A binder for this site has to cover oily side chains while accommodating the charges among them, because burying a charge without a partner is costly. The target is a four helix bundle protein from Bacteroidota, and its mostly helical site mixes aromatic and aliphatic residues with lysines and glutamates. The binder is a nanobody.

Target sequence: MKNQIINRTKVFALNCWKFCFKIPKSREYNAYVNQLIRSSSSVGANYRASQRAKSTADFINILKIVEEEIDESIYWLEIFEEILPEYKEEVEILKKEASELLAIMVSSINTTKRNQLKQKVK

Starting nanobody: EVQLVESGGGLVQPGGSLRLSCAASGFPLVFDNMHWVRQAPGKGLEWIGRIFLPEDIKYAPSLKSLVTISRDNSKNTLYLQMNSLRAEDTATYYCVREEPIPSGSTEIHWGQGTTVTVSS

Computed backbone of the complex, before any changes:
């Protein structure tokens, strides 16, 4: 599971990079390209960092950062969908994967909180 | 794992038409350069064409009027339509994935090929 998610987040960043490679070069587009590359790469980087968390609270906080980077990546993809509608299929594929990764982060946080509560009660 | 499985080959009469398919699994083909390449018996490889964007399809000049490359992203499948087939089109046809990587090089993945025989 954890190794699968590390790889999935890396592949997500690489597919965002490939998408950006297809975008026509211009100053206008380049600003958004840089933002998407940064946010999509940060998803995987922060997920990997969460695997080295020092505490349960630290783990949850790092996963919330992953959530923020996924959501930001979705935002830049939505911008591209509007300004480059001919890339709608590429955007929808990336948004679908981003949404799935987001759901995994939410589930991981909830499971961790539930397990933390069980330890306190016992 | 990455897999490319070509199909649709077979025996066809001169002047006929044939559509080849390449089913991709393990990656979304929409983000990569996808090529068709053929090899006639005893000959070298001949590049047919490639698709990267829907509006950015390139063909070998000698084949441009005879072939059409398309893809169906919902089925993750690449197609090669061939028309007015002649005996010289007899070959094994390969689907080839050219994946760009950040280092600036590419990774190349080949399908197994499908054989087309044009014979009267």
């Amino acid at each position: 599971m954890k190794n699968q998610i590390i790889n999935r987040t890396k592949v997500f960043a690489l597919n965002c990079w490939k998408f950006c490679f297809k975008i026509p070069k211009s100053r206008e587009y380049n600003a958004y390209v840089n933002q998407l590359i940064r946010s999509s790469s940060s998803v995987g980087a922060n997920y990997r960092a969460s695997q080295r968390a020092k505490s349960t609270a630290d783990f949850i906080n790092i996963l919330k950062i992953v959530e923020e980077e996924i959501d930001e990546s979705i935002y830049w993809l939505e911008i591209f969908e509007e300004i480059l509608p001919e890339y709608k299929e590429e955007v929808e594929i990336l948004k679908k994967e981003a949404s799935e990764l987001l759901a995994i982060m939410v589930s991981s946080i909830n499971t961790t909180k539930r397990n933390q509560l069980k330890q306190k009660v016992k | 794992e990455v897999q490319l499985v070509e199909s649709g080959g077979g025996l066809v009469q001169p002047g006929g038409s044939l559509r080849l398919s390449c089913a991709a699994s393990g990656f979304p083909l929409v983000f990569d350069n996808m090529h068709w390449v053929r090899q006639a018996p005893g000959k070298g490889l001949e590049w047919i064409g490639r698709i990267f964007l829907p509006e950015d399809i390139k063909y070998a000049p000698s084949l441009k009027s005879l072939v059409t490359i398309s893809r169906d992203n919902s089925k993750n499948t690449l197609y090669l339509q061939m028309n007015s087939l002649r005996a010289e089109d007899t070959a094994t046809y390969y689907c080839v994935r050219e994946e760009p990587i950040p280092s600036g090089s590419t990774e190349i993945h080949w399908g197994q090929g499908t054989t087309v025989t044009v014979s009267s």

Residues are numbered sequentially along each chain, with no antibody numbering scheme. All structures and outcomes here are computed predictions, plausible but untested by experiment.

At the start, the binder's CDR1 loop sets Val30 and Phe31 against the target's Glu90 and Ile93. Leu53 in CDR2 meets target Lys22 and Tyr87, and Pro100 in CDR3 rests on target Trp17. The binder's Asp32 and Glu99 both form salt bridges with target Lys18.

Round 1 modifies the binder through F31M+E99D+P102K, and its predicted affinity for the target falls. Beforehand, Phe31 lies against target Asn15, Lys18, Phe19, Glu90, Ile93 and Leu94, Glu99 pairs with Lys18, and Pro102 in CDR3 grazes target Leu14 and Trp17. The swaps trade a ring for a flexible chain, shorten an acid and add a positive charge. The variant cannot be placed reliably, and no single swap can be blamed. The start remains the running best.

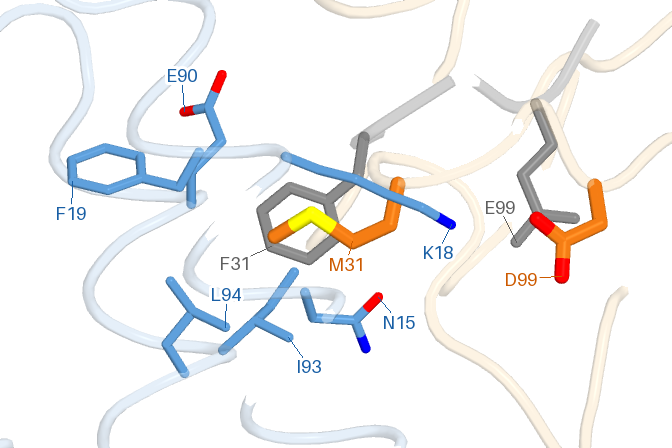
The F31M and E99D swaps near target Asn15, Lys18, Phe19, Glu90, Ile93 and Leu94, with old side chains gray, new ones orange and target residues blue. Here and below, any dashes link polar atoms that lie close in one sampled model; only those that persist from model to model count as bonds in the text.

Carrying I101F in round 2, the binder is expected to attach more firmly. Ile101 in CDR3 only brushes target Trp17, whereas phenylalanine also reaches target Leu14. The larger side chain may cover this nonpolar patch better, though such light contacts explain little. This variant becomes the running best.

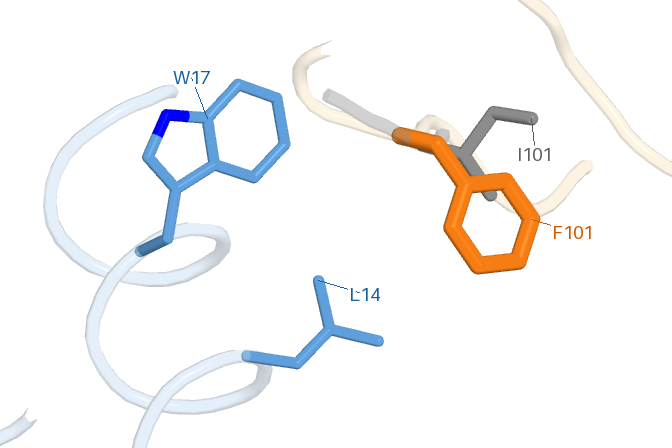
The I101F swap beside target Leu14 and Trp17.

The change in round 3 is P102F, and the modelled hold on the target is far looser. In the running best, Pro102 sits against target Trp17; with phenylalanine, no dependable binding arrangement emerges. Proline restricts the backbone, so the swap may cost CDR3 its shape, or the new ring may not fit. Proline stays.

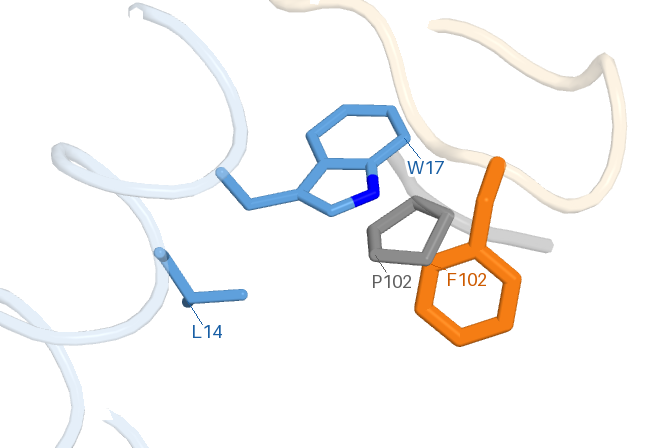
The P102F swap with target Leu14 and Trp17.

Swapping in L53I in round 4 leaves the nanobody a stronger predicted binder. Leu53 touches target Lys22, Tyr87 and Glu90, and isoleucine keeps these while adding Phe19. Elsewhere, binder Asp56 gains a salt bridge to target Lys22, and Pro100 trades target Phe21 for Lys18. Binder Phe52 loses its backbone hydrogen bond to Lys22, and Arg71 its salt bridge to Glu90. Branching closer to the backbone may fit this spot better, although the wider rearrangement could matter as much. The swap joins the running best.

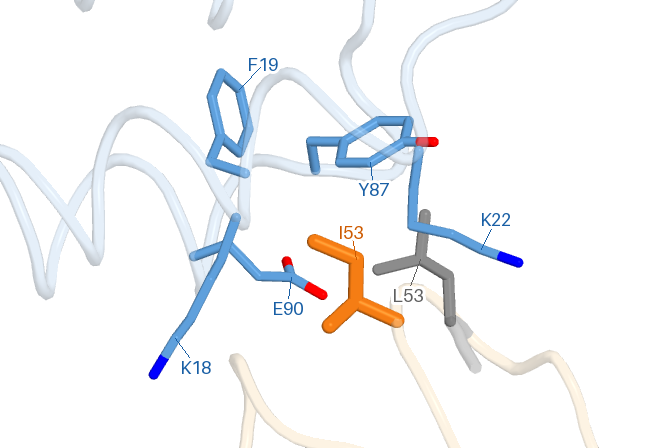
The L53I swap among target Lys18, Phe19, Lys22, Tyr87 and Glu90.

In round 5 the binder is modified through P28N+F31L+R97Q, and its computed affinity rises. In CDR1, Asn28 settles against target Ile93, which proline only skims. Leu31 keeps target Asn15, Lys18 and Glu90 but gives up Phe19, Ile93 and Leu94. In CDR3, Gln97 makes no lasting contact, but replacing arginine removes a positive charge near target Lys18, plausibly easing repulsion.

Binder Val30 and Phe52 also regain backbone hydrogen bonds to target Lys22, while the positive Arg71 comes close to that lysine. The Asp56 salt bridge and the contact of Pro100 with Lys18 disappear. This round cannot divide the credit, and all three swaps pass into the running best.

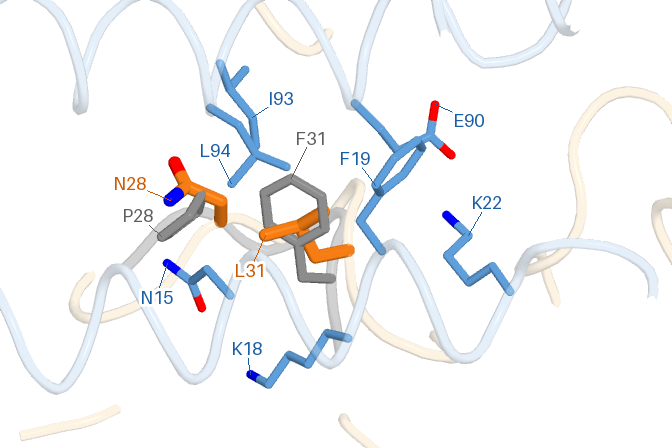
The F31L and P28N swaps with target Asn15, Lys18, Phe19, Lys22, Glu90, Ile93 and Leu94.

With P102L in round 6, the binder is predicted to attach much less firmly. Pro102 now lies against both Leu14 and Trp17 of the target, and the leucine variant has no trustworthy placement. Leucine is nonpolar too, which suggests that oiliness cannot replace proline's geometry. The running best is unchanged.

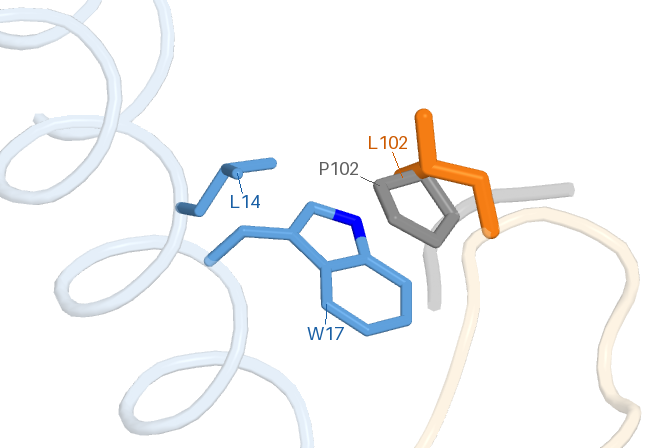
The P102L swap next to target Leu14 and Trp17.

Round 7 brings L31Q, and the expected hold is far looser. Leu31 contacts target Asn15, Lys18 and Glu90, while the glutamine variant cannot be positioned with confidence. Those neighbours have polar tips, but lysine and glutamate also have hydrocarbon stems, and Phe19 and Ile93 lie nearby. An amide here probably sheds water without finding good hydrogen bonds. Leucine is kept.

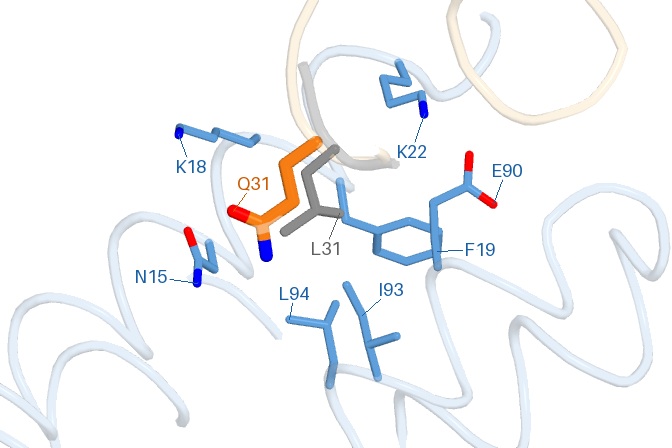
The L31Q variant laid onto the earlier design's pose, with target residues including Asn15, Lys18, Phe19 and Glu90.

Swapping in P100V in round 8 leaves a binder predicted to be about equally good. Pro100 rests on target Trp17 and Phe21, and valine makes lighter contact with both and with Lys18. A small nonpolar side chain seems sufficient at this CDR3 position, even without proline's ring. With no clear gain, the running best keeps proline.

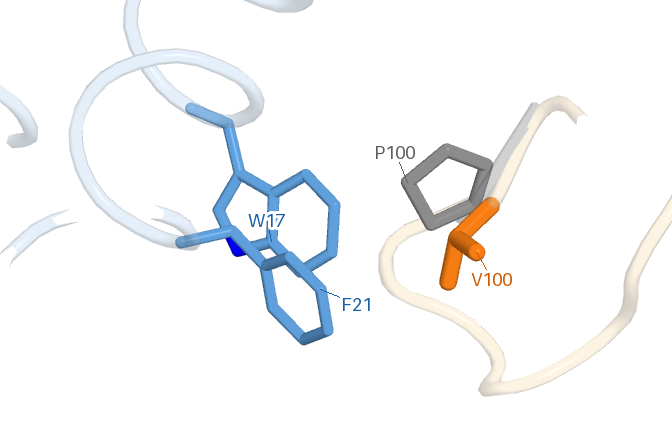
The P100V swap beside target Trp17 and Phe21.

Round 9 alters the binder through V30K, and its predicted affinity falls steeply. Val30 nestles against target Glu90 and Ile93 while its backbone hydrogen-bonds to Lys22. Lysine could in principle pair with a nearby glutamate, yet no convincing complex results. A long, charged chain probably suits this close fit poorly. The swap is dropped.

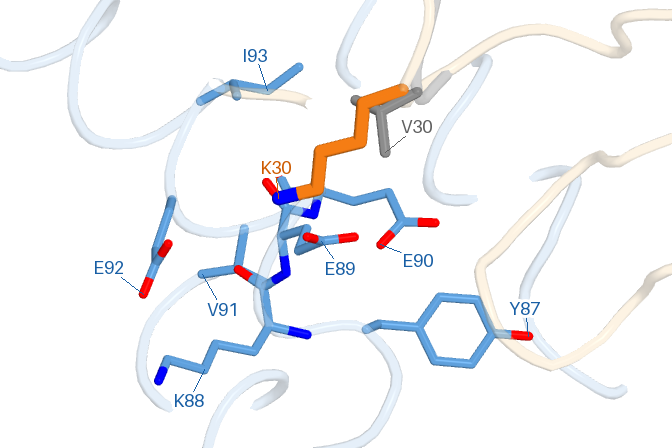
The V30K variant laid onto the earlier design's pose, alongside target residues Tyr87 through Ile93.

Carrying P54N in round 10, the binder is expected to attach far less firmly. Pro54 in CDR2 leans on Glu86 and Tyr87 in a target loop, and the asparagine variant's position is uncertain. The more flexible, polar residue may sacrifice both the shape of CDR2 and a nonpolar face for the tyrosine ring. The running best stands.

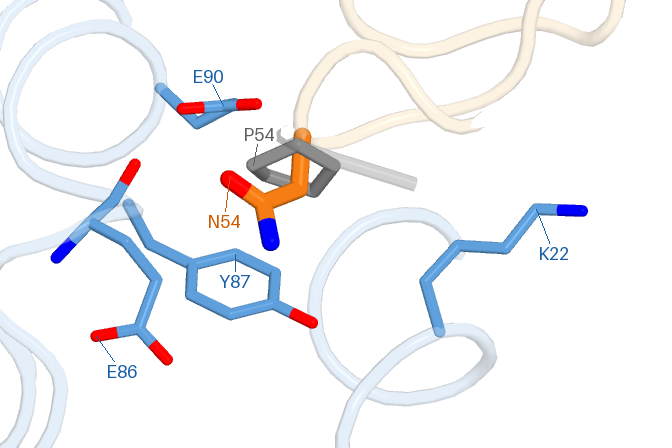
The P54N swap near target Lys22, Glu86, Tyr87 and Glu90.

The change in round 11 is F101I, and the computed hold is looser. Either residue only grazes target Trp17, so direct contacts do not explain the result. The differences appear in the binder's CDR2: Phe52 loses target Phe21, Ile53 trades Lys22 for Tyr87, and Pro54 loses Glu86. Phenylalanine may therefore influence how the whole nanobody sits. The preference agrees with round 2, and Phe101 stays.

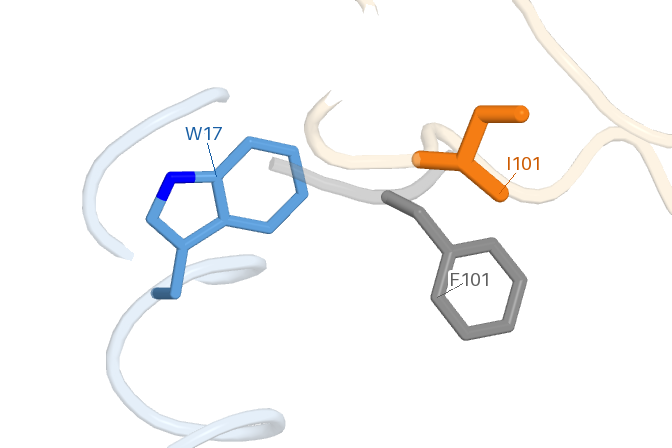
The F101I swap beside target Trp17.

Swapping in L31F in round 12 makes the nanobody a weaker predicted binder. Phenylalanine retains leucine's contacts and adds target Phe19, Ile93 and Leu94. Binder Ile53 gains target Tyr87, but framework Arg71 loses a salt bridge to target Glu89. The bulkier ring may shift the binder at that pair's expense, a reminder that touching more residues need not improve a design. This comparison isolates one swap from round 5 and supports leucine, which is retained.

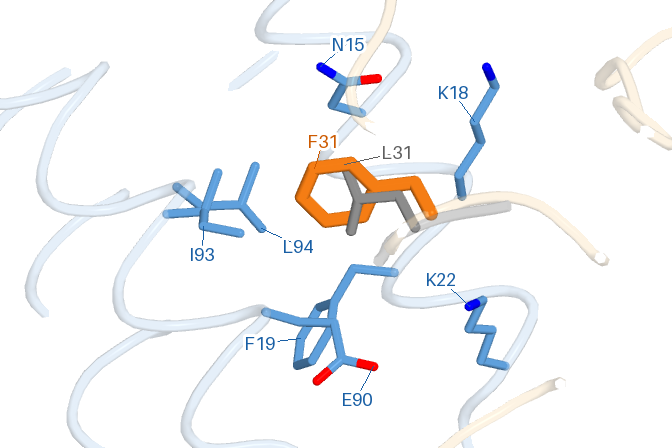
The L31F swap among target Asn15, Lys18, Phe19, Lys22, Glu90, Ile93 and Leu94.

In round 13 the binder is modified through V30R, and its modelled affinity drops sharply. Valine's fit against target Glu90 and Ile93, with its backbone bond to Lys22, gives way to no reliable arrangement. As with lysine, the nearby acids apparently cannot compensate for a long, positive side chain. Valine remains.

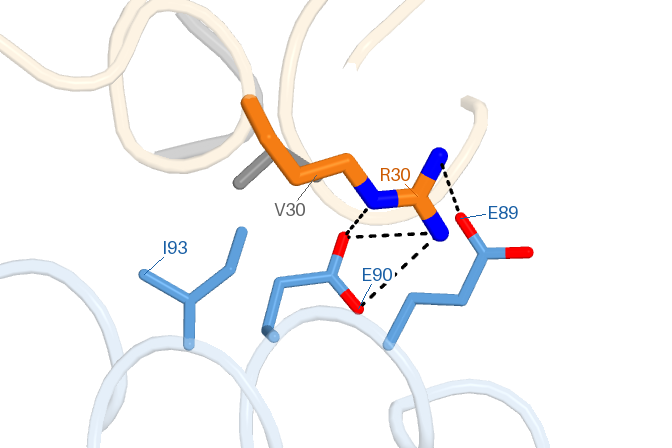
The V30R swap with target Glu89, Glu90 and Ile93.

Bearing L31F+D32S+I53T in round 14, the binder is predicted to attach much less firmly. Phe31 again extends to target Phe19, Ile93 and Leu94. Ser32 has no stable contact, whereas aspartate lies against target Lys18 and pairs with its charge. Thr53 touches target Tyr87 instead of Lys22, and binder Pro54 leaves Glu86 and Tyr87. Since L31F alone costs less, the other swaps probably add to the damage, though their shares cannot be separated. None is carried forward.

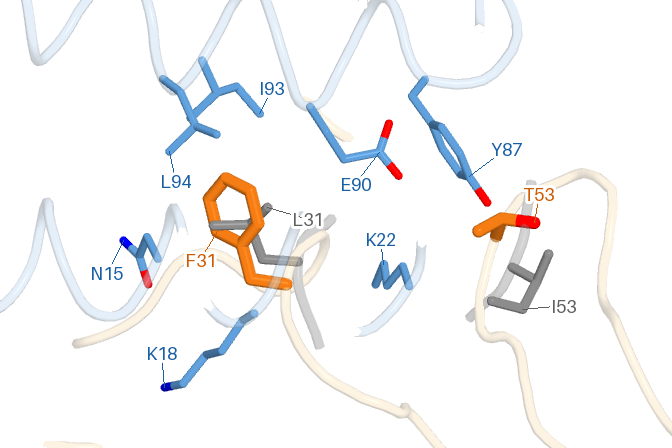
The L31F and I53T swaps with target Asn15, Lys18, Lys22, Tyr87, Glu90, Ile93 and Leu94.

Round 15 brings P102T, and the expected hold is far looser. Proline lies against target Leu14 and Trp17, but the threonine variant cannot be seated with any certainty. Aromatic, aliphatic and small polar replacements all fare badly, which points to proline's backbone constraint as the likely need. The running best keeps Pro102.

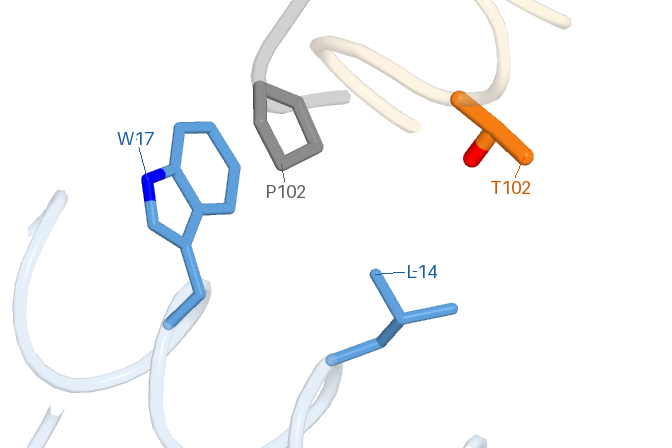
The P102T variant laid onto the earlier design's pose, with target Leu14 and Trp17.

The best design overall is the one from round 5, which carries P28N+F31L+L53I+R97Q+I101F. It ranks far above the start in predicted binding, and its interface is modelled with moderate confidence.

Final nanobody: EVQLVESGGGLVQPGGSLRLSCAASGFNLVLDNMHWVRQAPGKGLEWIGRIFIPEDIKYAPSLKSLVTISRDNSKNTLYLQMNSLRAEDTATYYCVQEEPFPSGSTEIHWGQGTTVTVSS

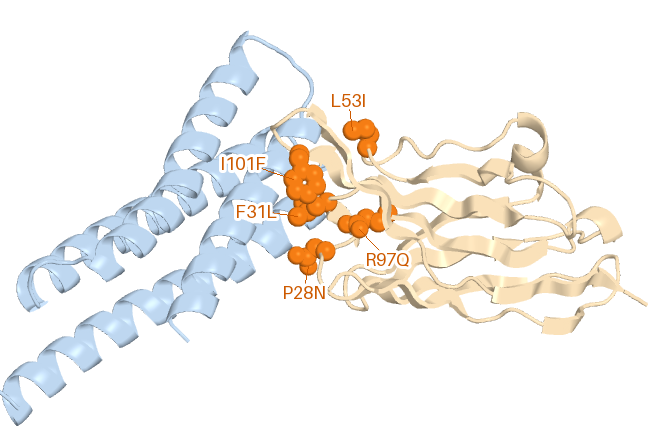
The whole final complex, with the target pale blue, the binder pale orange and side chains that differ from the start as orange spheres.

The predictions favor a binder that brings compact nonpolar side chains to this site and supplies partners for its charges. In CDR1, that means valine at 30 against target Glu90 and Ile93, and leucine at 31 against Asn15, Lys18 and Glu90. In CDR2, it means isoleucine at 53 beside target Lys22 and proline at 54 on Glu86 and Tyr87. Around target Trp17, CDR3 does best with phenylalanine at 101 and proline at 102, while 100 accepts proline or valine.

The favored design also pairs Asp32 and Glu99 with target Lys18, bonds the backbones of Val30 and Phe52 to target Lys22, and meets target Glu89 with framework Arg71 and Asn73. It has asparagine at 28 and neutral glutamine at 97, though none of these polar features is tested alone. The predictions argue against long positive side chains at 30, glutamine or phenylalanine at 31, and giving up the prolines at 54 and 102.